Side-chain substitutions in a minibinder for a TetR family regulator

A helical tryptophan, with its broad indole ring, is the most distinctive residue of the site considered here. The target is a TetR family transcriptional regulator from Gammaproteobacteria, and the binder is a 65-residue miniprotein with two helices. All structures and binding changes are computed from predicted interfaces, and none is measured.

Target sequence: MAYLKKNERYNAILETAMKIITQEGIAAITARRIAHDANIAVGQIHHHFKSVGQLKAEALAKVTENLITKAQQTHQNESIINQITNIISPIEGEIGSVMRRLWNEAVFLAERDPDIKLAYKQSIQEWHKATTKLIGQAKQQQLITTRNCSELAWQLIALSCGFDSLAVIEEFRFDIDTIKKHIIKIICQKE

Starting binder: DDEDEIIERLLEIFESAIEKAIKFIEENDDDDDGDGDKDDRIIEIIMRLARSFPSLYRELVREES

Folding the sequences together gives this model.
């Protein structure tokens, strides 16, 4: 009985934080805002999380994981090359807008907030793991000749982060098909 | 057309910088204490490159004007 209610409370707090992050960003989370939106006492938050910073970090990691999973499910029946270009390319539409905003905010905050830095690091590692797996599958199908799937994945992730940084400056938006063309060129480069 | 050239130049700069940094880390970090420390160094490089990307773009646009 107590364990079920405790787990339900933990999940309610986390889901509330995830909703706030998605709608308003990381900085909008405060203990008071979570307590109000989840209809709980502030003490309940501290019972389940060591700090608001930890809650922010866990919520960011879970939102990022969910967005990546949803993007993967959208493209899971496409060719392996297309799956790679879509996991790396700027995601179009509402999902991409949320992802871009969150990652740019996280990069900015990470310089001064070690909880956010850890969460951002973990999100990048999960992205890298997923990308490396897809590249490995493409190599097994003899579509890619890279000697190091992990290095290629890091290279692609760095390019994606760079384009996301430019997109924050509105005059630097690039056509998605042009970006995908260059990603394919890099992936299919002989080694 | 101008967008394609700028993108290609940015990709070349980033690709070269990333490749050199990763090779340097691998050649000078033979410790077998796990992937965590190497990943941390690579993530730091990614964050630095991402922060410098708008400045690089502005320089490339200025050269083309």

Each candidate carries substitutions in the binder and is compared with the baseline, the best design up to that point.

(1) The predicted affinity conferred by I to M at position 43 trails that of the baseline. Neither the starting design nor this second-helix variant can be placed reliably on the target, so contacts cannot explain the difference. I43 stays.

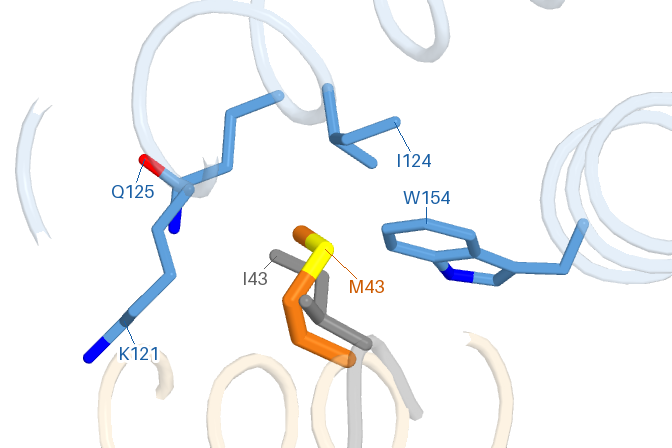
I to M at position 43 near target K121, I124, Q125 and W154, with the old side chain gray, the new one orange and target residues blue. Each close-up shows one of several predicted models, with close polar atoms joined by dashes; some don't hold up in repeat predictions, and the text doesn't count them.

(2) On this prediction, F to Y at position 14 with M to Q at position 47 would make binding much stronger. The binder now has a defined pose, in which Q47, on its second helix, lies against target Y120 and hydrogen-bonds to it. An amide can make such a bond far more readily than methionine can. Y14, on the first helix, has no consistent contact at this stage, but neither substitution is tested alone and the credit cannot be divided. Both enter the baseline.

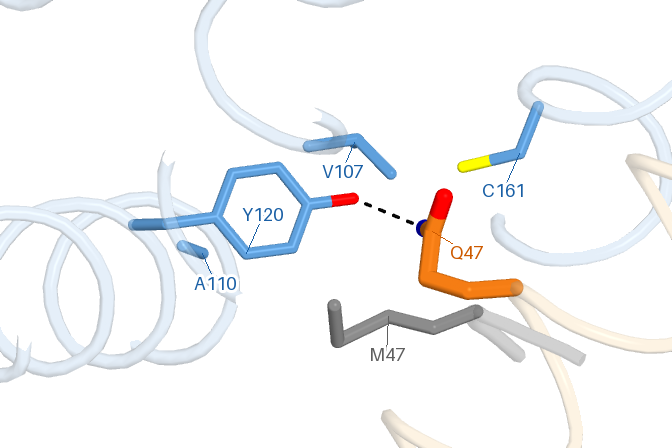
M to Q at position 47, with target V107, A110, Y120 and C161.

(3) The variant with Y to R at position 57 is predicted to be a far weaker binder than the baseline. Arginine still reaches target L166 and F172 from the second helix, but a flexible, charged chain is probably a poor replacement for an aromatic ring on this nonpolar patch. Elsewhere, binder L11 loses contact with target L159, and binder Q47 loses its hydrogen bond to target Y120. Y57 is retained.

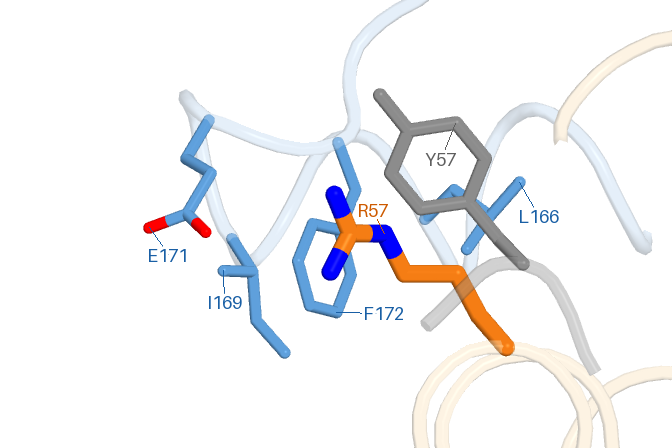
Y to R at position 57, with target L166, I169, E171 and F172.

(4) With I to F at position 18 and D to T at position 39, the modelled association deteriorates sharply. In the baseline, I18 on the first helix rests on target Q155 and A158, while D39 on the second hydrogen-bonds to target Q125. The variant has no dependable pose. Either the added bulk or the missing carboxylate could be responsible, and both substitutions are dropped.

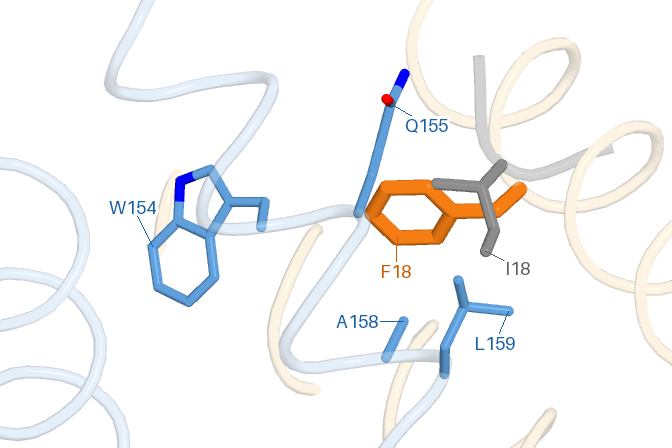
I to F at position 18, with target W154, Q155, A158 and L159.

(5) Introduced together, E to Q at position 8 and I to F at position 43 greatly loosen predicted binding. The variant again cannot be placed with confidence. E8, on the first helix, only grazes target H182 in the baseline, whereas I43 nestles among target K121, I124 and W154. A ring too large for that space is the likelier cause, although the pairing leaves this unproven. The baseline stands.

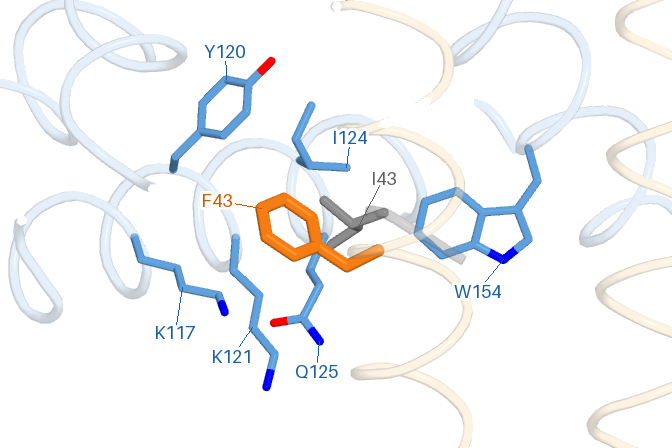
I to F at position 43, with target K117, Y120, K121, I124, Q125 and W154.

(6) The computed change in binding for E to N at position 3 with I to F at position 18 is negligible. Near the binder's amino terminus, N3 hydrogen-bonds to the backbone of target R173, which E3 only brushes. F18 keeps the isoleucine's contacts and adds target W154, while binder Y14 gains target A158. Phenylalanine can therefore be accommodated here, which points to the threonine as the problem in candidate 4, unless N3 is compensating. Neither substitution is adopted.

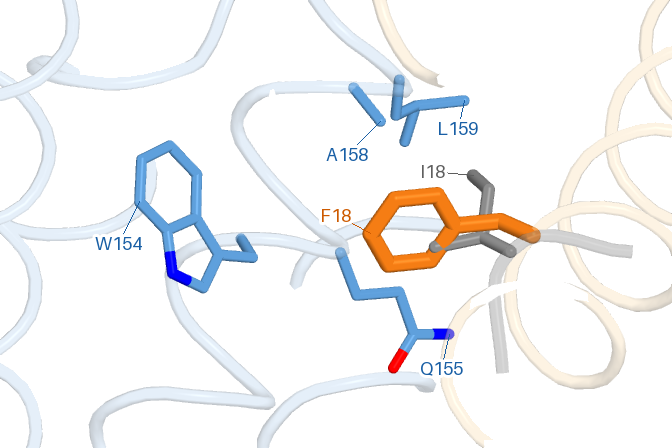
I to F at position 18, with target W154, Q155, A158 and L159.

(7) The expected affinity with Q to L at position 47 and Y to P at position 57 falls far below that of the baseline. No reliable pose remains. Leucine cannot reproduce the hydrogen bond to target Y120. Proline removes the ring that covers target L166 and F172, and it may also distort the binder's second helix. The two effects cannot be separated, and the pair is discarded.

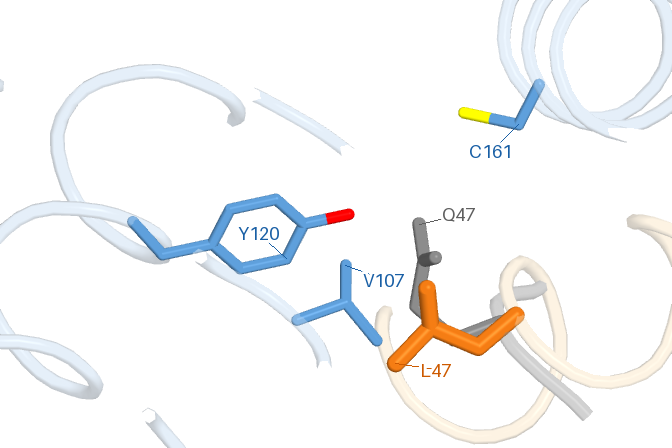
Q to L at position 47, laid onto the earlier design's pose, with target V107, Y120 and C161.

(8) R to M at position 58 would, on this prediction, leave binding about the same. R58, late in the second helix, leans on target I169, whereas methionine only skims I169 and E171. Binder Y14, D39 and Q47 gain contacts with target A158, W154 and V107 respectively, but Q47 loses its hydrogen bond to target Y120. These shifts may offset one another, and they suggest that this bond is not indispensable. R58 remains.

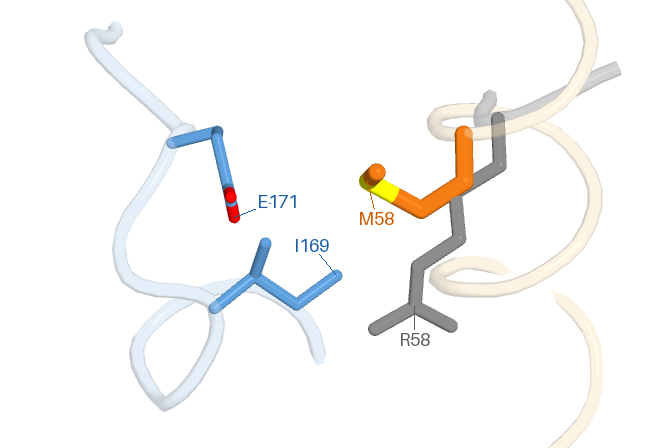
R to M at position 58, with target I169 and E171.

(9) The variant with E to D at position 8 and S to G at position 52 is modelled as a roughly equivalent binder. The shorter acid gives up a marginal contact with target H182, and position 52, on the second helix, makes no lasting contact as either residue. Little of the interface is altered, and the baseline is unchanged.

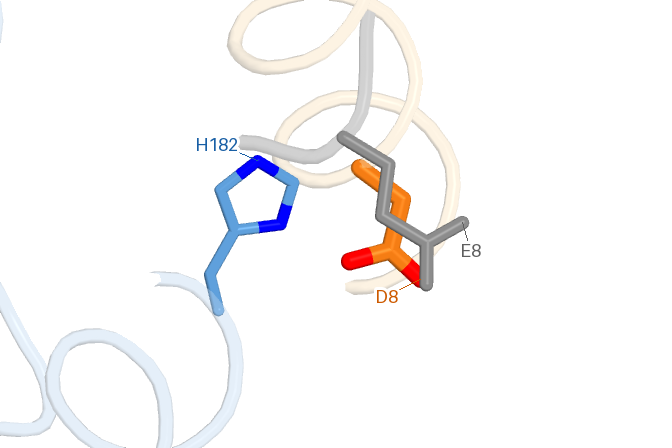
E to D at position 8, with target H182.

(10) With F to V at position 53, the predicted association improves. From the second helix, phenylalanine contacts target G162, F163 and L166, while valine touches only L166. Elsewhere, binder Y14, E15 and D39 gain packing against target A158, H182 and W154 respectively. Binder L11 loses target L159, and binder E26 no longer sits close to the like charge of target E151. The smaller side chain plausibly lets both helices settle more favorably. V53 joins the baseline.

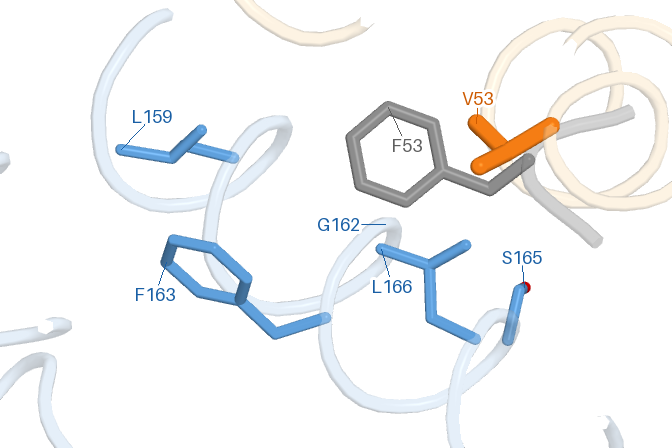
F to V at position 53, with target L159, G162, F163, S165 and L166.

(11) Built into the first helix, E to M at position 15 and E to R at position 19 tighten computed binding. E15 hydrogen-bonds to target H182 and contacts H182 and I186, whereas M15 lies on target Q155 and L159, and binder E8 takes over the bond to H182. R19 touches target Q155, as the glutamate does. Binder I7, Y14 and I18 lose contact with target F174, L159 and Q155 respectively. Methionine may suit the nonpolar L159, and removing two acids may help near target E151, but neither effect is isolated. Both substitutions are carried forward.

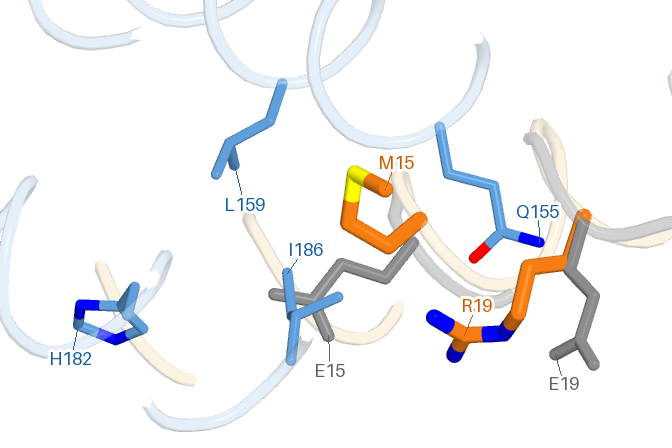
E to M at position 15 and E to R at position 19, with target Q155, L159, H182 and I186.

(12) For R to L at position 19 with D to Y at position 39, the predicted change in binding is a decrease. L19 contacts target E151 as well as Q155. Y39 still packs against target Q125 and W154 but lacks the aspartate's hydrogen bond to Q125. New salt bridges from binder K23, E44 and R51 to target E151, K117 and E111, respectively, do not make up the difference. As in candidate 4, replacing D39 accompanies a setback, although the loss of R19 may contribute. The pair is set aside.

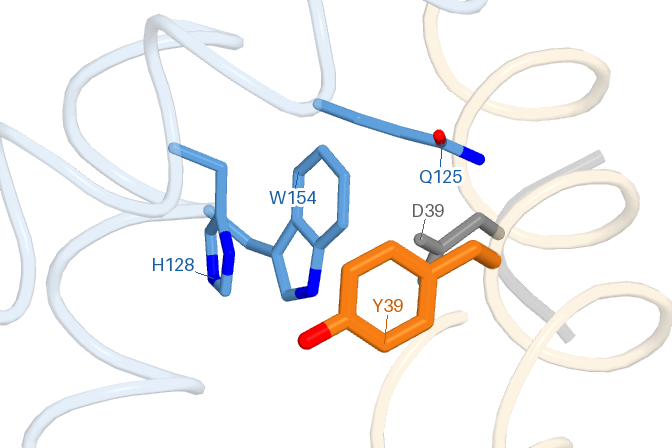
D to Y at position 39, with target Q125, H128 and W154.

(13) The modelled affinity conferred by E to N at position 8 roughly equals that of the baseline. Asparagine scarcely reaches target H182, and the glutamate's hydrogen bond and packing are lost. That interaction thus appears to contribute little, which strengthens the suspicion of F43 in candidate 5. E8 is kept.

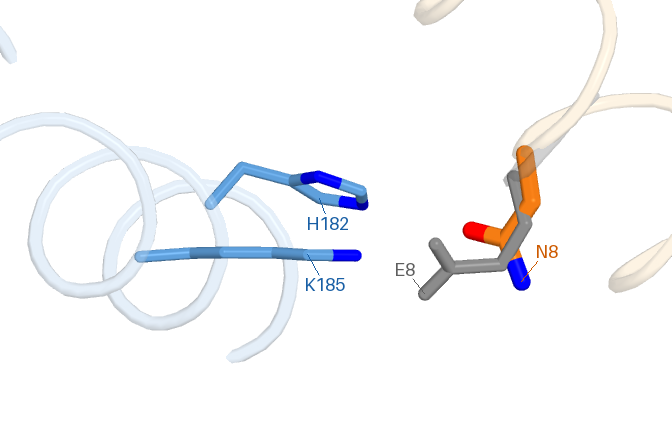
E to N at position 8, with target H182 and K185.

(14) On this prediction, Y to W at position 14 with A to W at position 50 would make binding much weaker. In the baseline, Y14 lies over target A158 and G162 and hydrogen-bonds to the A158 backbone. A50, on the second helix, sits against target C161, with a backbone hydrogen bond to target S165. The variant has no credible pose, probably because one or both indoles overfill this close approach. Neither is retained.

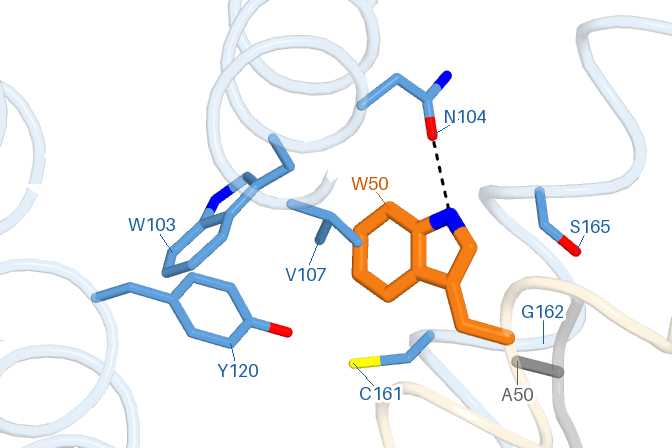
A to W at position 50, with target W103, N104, V107, Y120, C161, G162 and S165.

(15) The variant with G to D at position 36 is expected to bind about as well as the baseline. Early in the second helix, where glycine makes no persistent contact, aspartate forms a salt bridge with target K121 and a hydrogen bond to target Q125. The cost of stripping water from these groups may cancel their benefit. G36 stays.

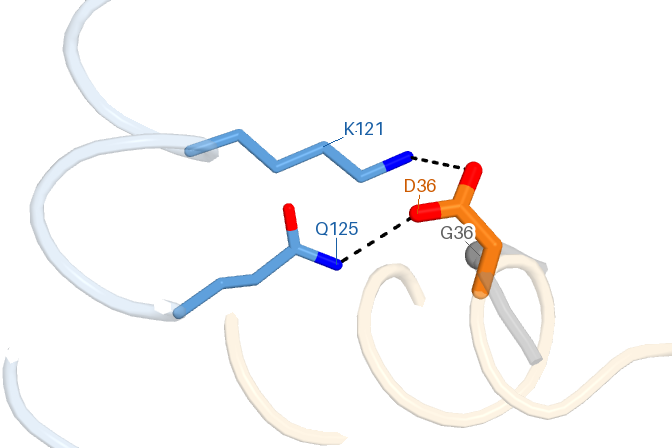
G to D at position 36, with target K121 and Q125.

(16) With E to K at position 26 and G to D at position 36, the computed association holds about level. E26, on the first helix, has only glancing contact with target N148 and W154, whereas lysine packs against target E151 and forms a salt bridge with it. D36 repeats its bonds to target K121 and Q125, and binder P54 gains contact with target V168. Added charge pairing again brings no clear advantage, and the baseline is kept.

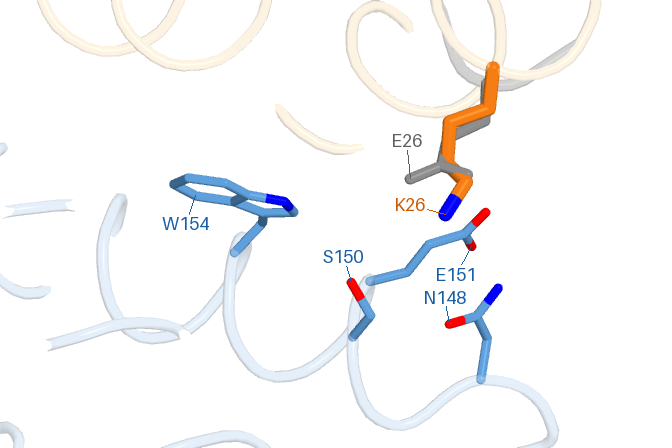
E to K at position 26, with target N148, S150, E151 and W154.

The best design overall is candidate 11, which carries Y14, M15, R19, Q47 and V53. It has a confidently modelled interface and is predicted to bind far better than the starting design.

Final binder: DDEDEIIERLLEIYMSAIRKAIKFIEENDDDDDGDGDKDDRIIEIIQRLARSVPSLYRELVREES

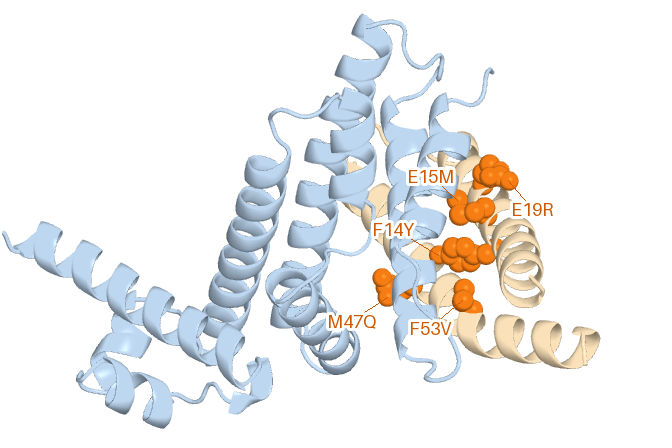
The final complex, with the target pale blue, the binder pale orange and side chains that differ from the start as orange spheres.

The predictions favor a closely fitted nonpolar core. Binder I22, I42, I43 and I46 gather around target W154, while Y14, M15 and I18 cover the stretch from target Q155 to G162. Binder L10, V53 and Y57 meet target L166, with the ring of Y57 extending to I169 and F172. Compact side chains appear best at binder positions 50 and 53, and isoleucine at 43, while position 18 seems to have room for a ring.

The favored polar residues are binder D39 against target Q125 and Q47 against target Y120, together with R19 beside target Q155, although each is tested only in paired substitutions. Extra salt bridges from positions 26 and 36 offer no predicted gain, and positions 8 and 58 tolerate the changes tried. The predictions argue against arginine at 57 and, less certainly, against proline there, methionine or phenylalanine at 43, replacement of D39, and tryptophans at 14 and 50.